The target was an Archease domain-containing protein from Archaea.

Target sequence: MSWWILPTTADIGIRAFSSNPLDLLREVTFGFQEIQLSDEGNDAISTLNQHKGQWSIPLIDEDLERGLVLWLEEVLFRGSIEDKWLIDASFKISNLAIDAHVSWVDSKLISREIEIKAVTMHELIFKEIYKNEILNSIEDSIPSFEGPGWVAQVVLDV

Starting minibinder sequence: NDDDEDEEELVRLLRKAAERYGMTKEDIEEMVRKLANVEDIEDLENDPELKEFIEDLFKRPGYMYAFALIFAFLMRHPDKREEIIDFLLRYFNQ

All structures and effects reported here were computed predictions, not measurements.

The first candidate carried Y65V in binder helix 5, where the tyrosine had rested against target E73, E74 and F77 and hydrogen-bonded to E74. With this change, the binder was predicted to bind far less readily. Valine kept E73 and F77 but lost E74, and the pose shifted, separating binder R20 from target L76 and I116. The short side chain probably could not replace the tyrosine's reach and hydroxyl group. The starting design remained the incumbent.

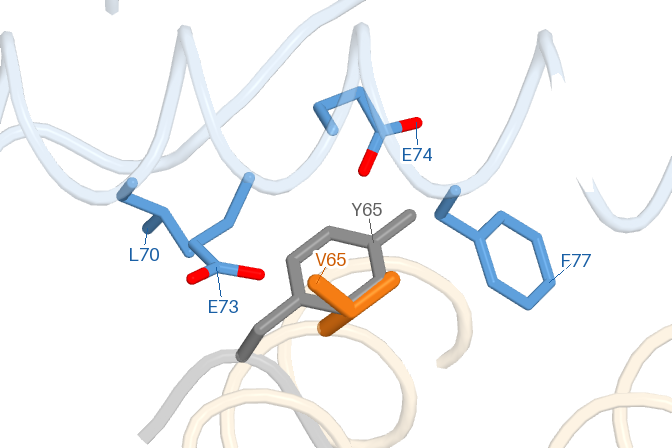
Y65V is shown with the old side chain in gray, the new one in orange, and target L70, E73, E74 and F77 in blue. Here and below, any dashes link polar atoms that lie close in one sampled model; a bond that most other predictions lack is treated as absent in the text.

Y21W enlarged a helix 1 residue that had only grazed target L76, K117 and A118. Under this change, predicted affinity fell sharply. The binder could not be placed reliably, so no new contacts could be read; the larger ring may have lacked room.

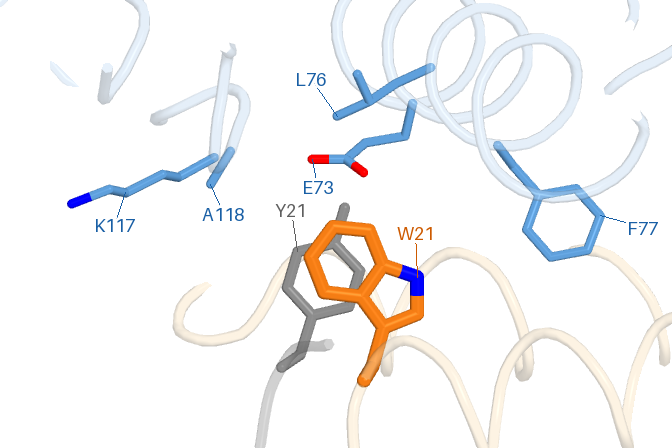
Y21W is shown with target E73, L76, F77, K117 and A118.

The next candidate combined R12A in helix 1 with K51S in helix 4. R12 had lightly brushed target I81 and E82, while K51 had formed a salt bridge with target D61. Following these changes, the modelled complex showed greatly impaired binding and no dependable pose. Loss of the salt bridge was a plausible cause, but neither change was tested alone.

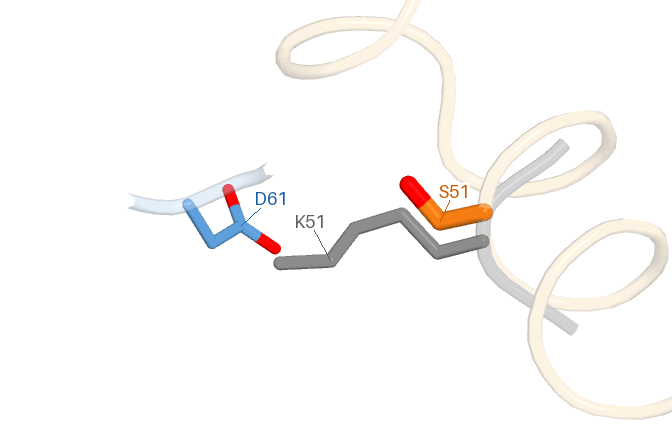
K51S is shown with target D61.

R20E was paired with F71I. In helix 1, R20 had lain against target L76 and hydrogen-bonded to the I116 backbone; in helix 5, F71 had contacted target P58. Carrying both, the binder was expected to bind far less readily, and its position became uncertain. Glutamate cannot donate arginine's hydrogen bond, and isoleucine offers proline no aromatic face, so either could have contributed.

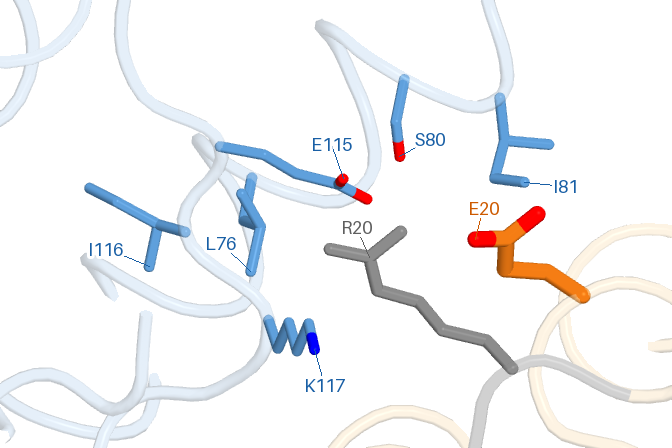
R20E is shown with target L76, S80, I81 and I116.

L13R in helix 1 came with E45N in helix 3. L13 had touched target F77 and E82, while E45 had hydrogen-bonded to the backbone of target D61, close to its negative side chain. Under these changes, predicted affinity rose, and the candidate became the incumbent. R13 kept the F77 contact and formed salt bridges with target E74 and E82, despite lying near target R78. N45 preserved the backbone bond without the like charge. Both probably suited these acidic patches better, although their contributions were not separated.

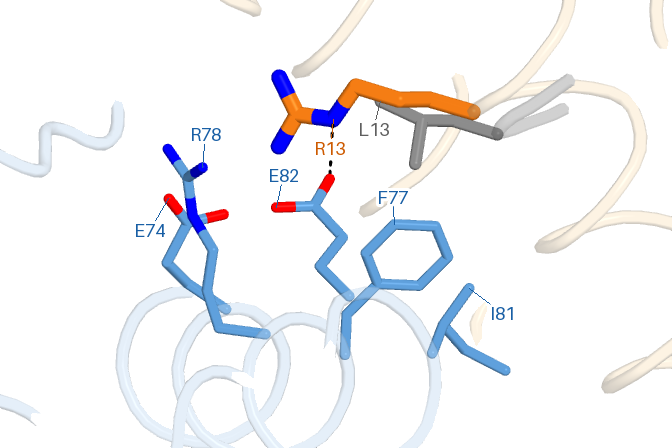
L13R is shown with target E74, F77, R78, I81 and E82.

On this incumbent, R20D replaced an arginine that had contacted target L76 and hydrogen-bonded to S80 and the I116 backbone. Following the change, computed binding was severely impaired, and no reliable arrangement emerged. This single change suggested that the site needed arginine's length and hydrogen-bond donors, both absent from aspartate.

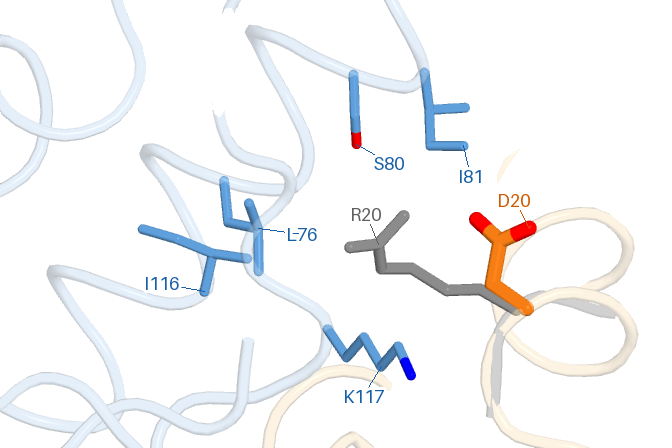
R20D is laid onto the incumbent's pose beside target L76, S80 and I116.

R20Y and Y65V together replaced the arginine facing target L76, S80 and I116 and the tyrosine facing target E73, E74 and F77. With this pair, the binder was predicted to engage the target much less readily. Its placement was too uncertain to assign contacts. Y65V had already been costly alone, so the effect of R20Y remained unresolved.

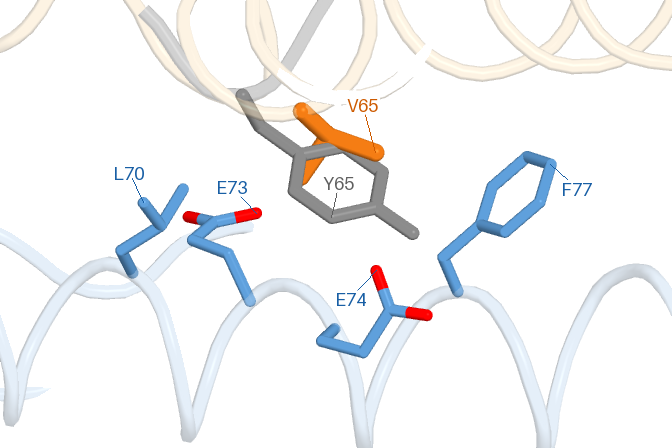
Y65V is shown with target L70, E73, E74 and F77.

K59F altered a helix 4 lysine that had made no consistent target contact. Under this change, modelled affinity declined. The phenylalanine reached target M121, and binder I54 gained contact with target I60. These added contacts did not explain the decline.

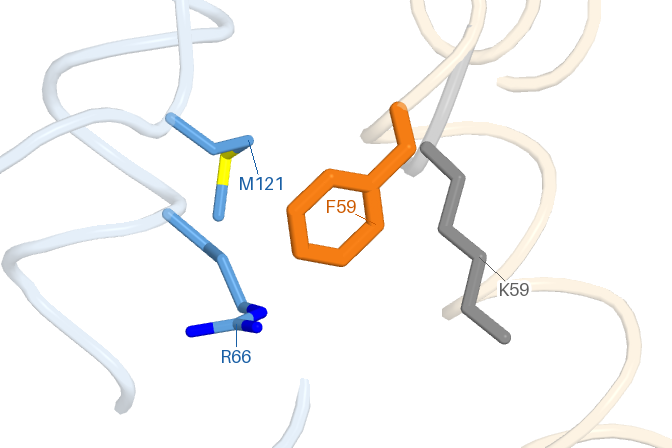
K59F is shown with target R66 and M121.

F58I replaced a helix 4 ring that had nestled among target R66, L70 and M121. Following the change, the complex showed much weaker predicted binding. Isoleucine only skimmed R66 and M121 and missed L70. Binder Y21 gained contacts, but the salt bridge from binder E55 to target R66 and the bond from binder R20 to target I116 disappeared. The smaller, branched side chain probably underfilled the site.

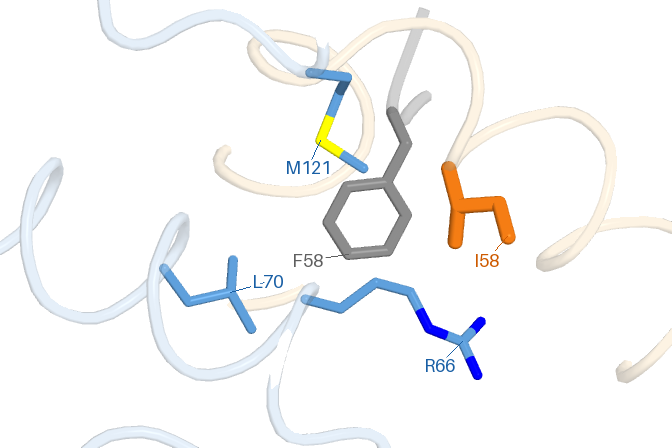
F58I is shown with target R66, L70 and M121.

Y65V was then applied alone to the incumbent, removing the ring that had spanned target E73, E74 and F77. So changed, the binder was expected to bind far less readily and could not be positioned with confidence. R13 and N45 apparently did not compensate for the missing tyrosine.

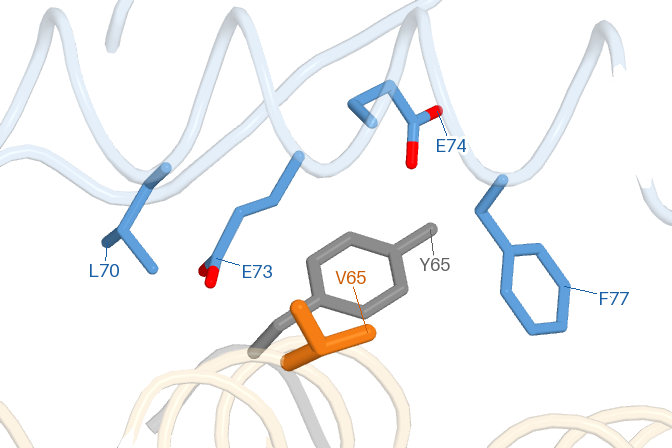
Y65V is laid onto the incumbent's pose beside target L70, E73, E74 and F77.

Y21H exchanged the tyrosine lying at the margin of target L76 and K117. Under this change, computed affinity dropped steeply. Histidine contacted target A118, while the backbone of binder G62 lost its hydrogen bond to target E73. Since both larger and smaller rings fared badly, tyrosine may have helped shape this part of the binder despite its sparse target contacts.

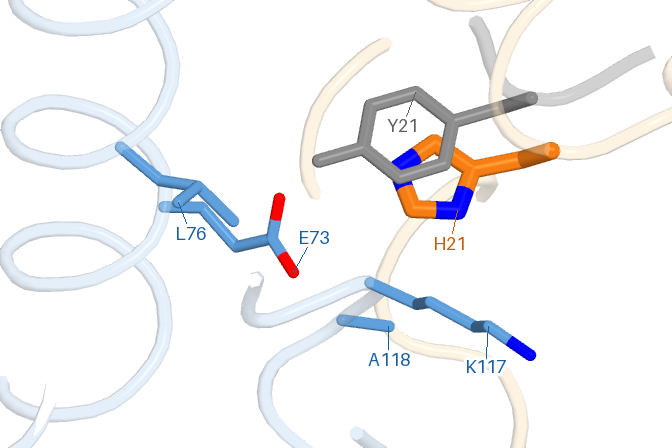
Y21H is shown with target E73, L76, K117 and A118.

V32A in helix 2 and R90E in helix 6 changed residues that had lacked persistent target contact. Following these changes, predicted binding was greatly impaired. Neither new residue engaged the target, yet the pose shifted, and contacts from binder L44, N45 and G62 to target I60, D61 and E73, respectively, were lost. An indirect effect on the binder's fold or charge was possible, but could not be assigned to either change.

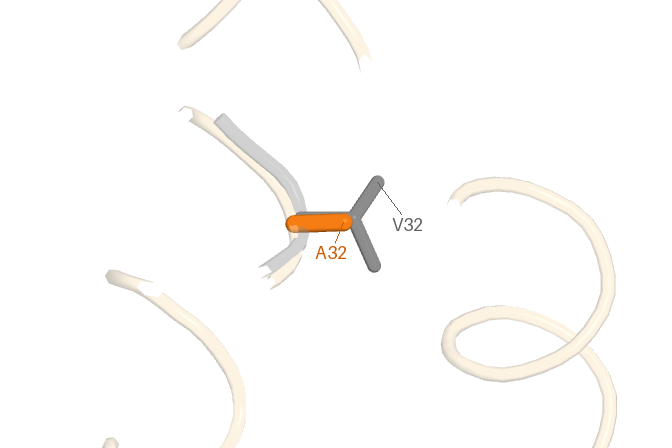
V32A is shown with no target residue near enough to be drawn.

F58E put an acid in place of the ring that had met target R66, L70 and M121. With it, the binder was predicted to bind much less readily. E58 retained R66 and M121 and formed a salt bridge with R66, but binder E55 lost its own bridge to that residue. Like isoleucine, glutamate missed L70, suggesting that a charge pair could not replace broad nonpolar coverage.

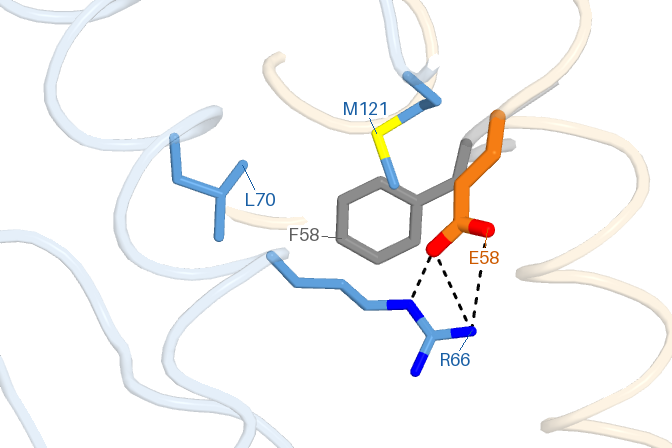
F58E is shown with target R66, L70 and M121.

E55D shortened the helix 4 acid that had formed a salt bridge with target R66. Under this change, modelled affinity moved upward, and D55 joined R13 and N45 in the incumbent. Aspartate kept the same bridge, so the contacts did not account for the gain. A shorter side chain may have given up less flexibility in forming it.

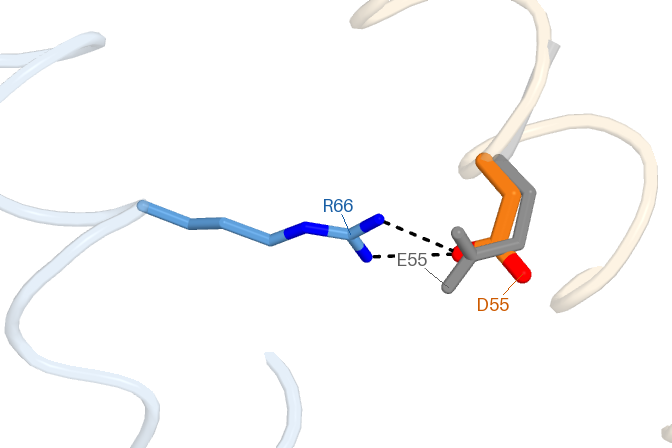
E55D is shown with target R66.

Another candidate combined D3Q with Y65L. D3, in a loop, had made no lasting target contact, whereas Y65 had covered target E73, E74 and F77. Following these changes, the complex showed impaired predicted binding. Q3 stayed out of the interface, and L65 touched target L70, E74 and F77 without a hydrogen bond. Binder F58 traded target L70 for V69. Loss of the tyrosine was the likelier cause, given the valine results, but Y65L was not isolated.

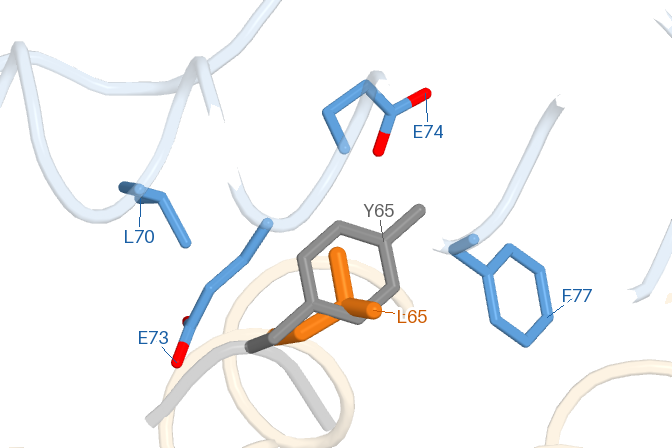
Y65L is shown with target L70, E73, E74 and F77.

F58I was also tested alongside D55, again replacing the ring set against target R66, L70 and M121. With isoleucine there, the binder was expected to bind far less readily. I58 kept only M121, while binder I41 lost target I60 and binder G62 lost its bond to target E73. Contacts gained elsewhere apparently could not make up for the missing ring.

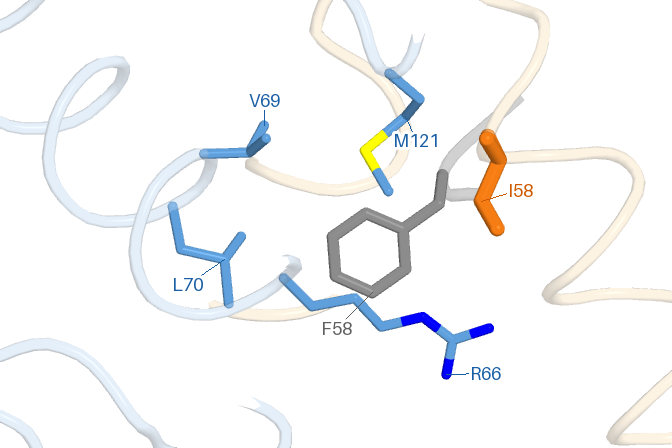
F58I is shown with target R66, V69, L70 and M121.

The best design carried L13R, E45N and E55D. It had a confidently modelled interface and was predicted to bind far better than the starting design.

Final sequence: NDDDEDEEELVRRLRKAAERYGMTKEDIEEMVRKLANVEDIEDLNNDPELKEFIDDLFKRPGYMYAFALIFAFLMRHPDKREEIIDFLLRYFNQ

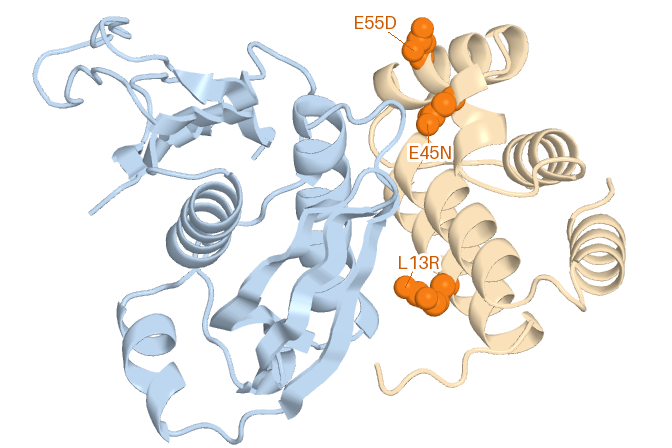
The whole final complex is shown with the target in pale blue, the binder in pale orange, and the side chains from L13R, E45N and E55D as orange spheres.

Overall, the predictions favored two aromatic anchors on the binder: F58 against target R66, L70 and M121, and Y65 across target E73, E74 and F77, with a hydrogen bond to E74. They also favored a long hydrogen-bond donor, R20, reaching the target's I116 backbone, and tyrosine at the neighboring position 21. Nonpolar binder residues I41, L44, I54, A68 and F71 covered the target's P58 to I60 segment, although none was changed alone.

Around these anchors, the predictions favored matched charges: arginine at binder position 13 near target E82, together with neutral asparagine at 45 beside target D61, and aspartate at 55 opposite target R66. The salt bridge from binder K51 to D61 was probably also worth keeping. They disfavored smaller, nonaromatic residues at 58 or 65, an acid at 20, tryptophan or histidine at 21, and phenylalanine at 59. Added contacts did not ensure better predicted binding, and changes away from the interface were not necessarily harmless.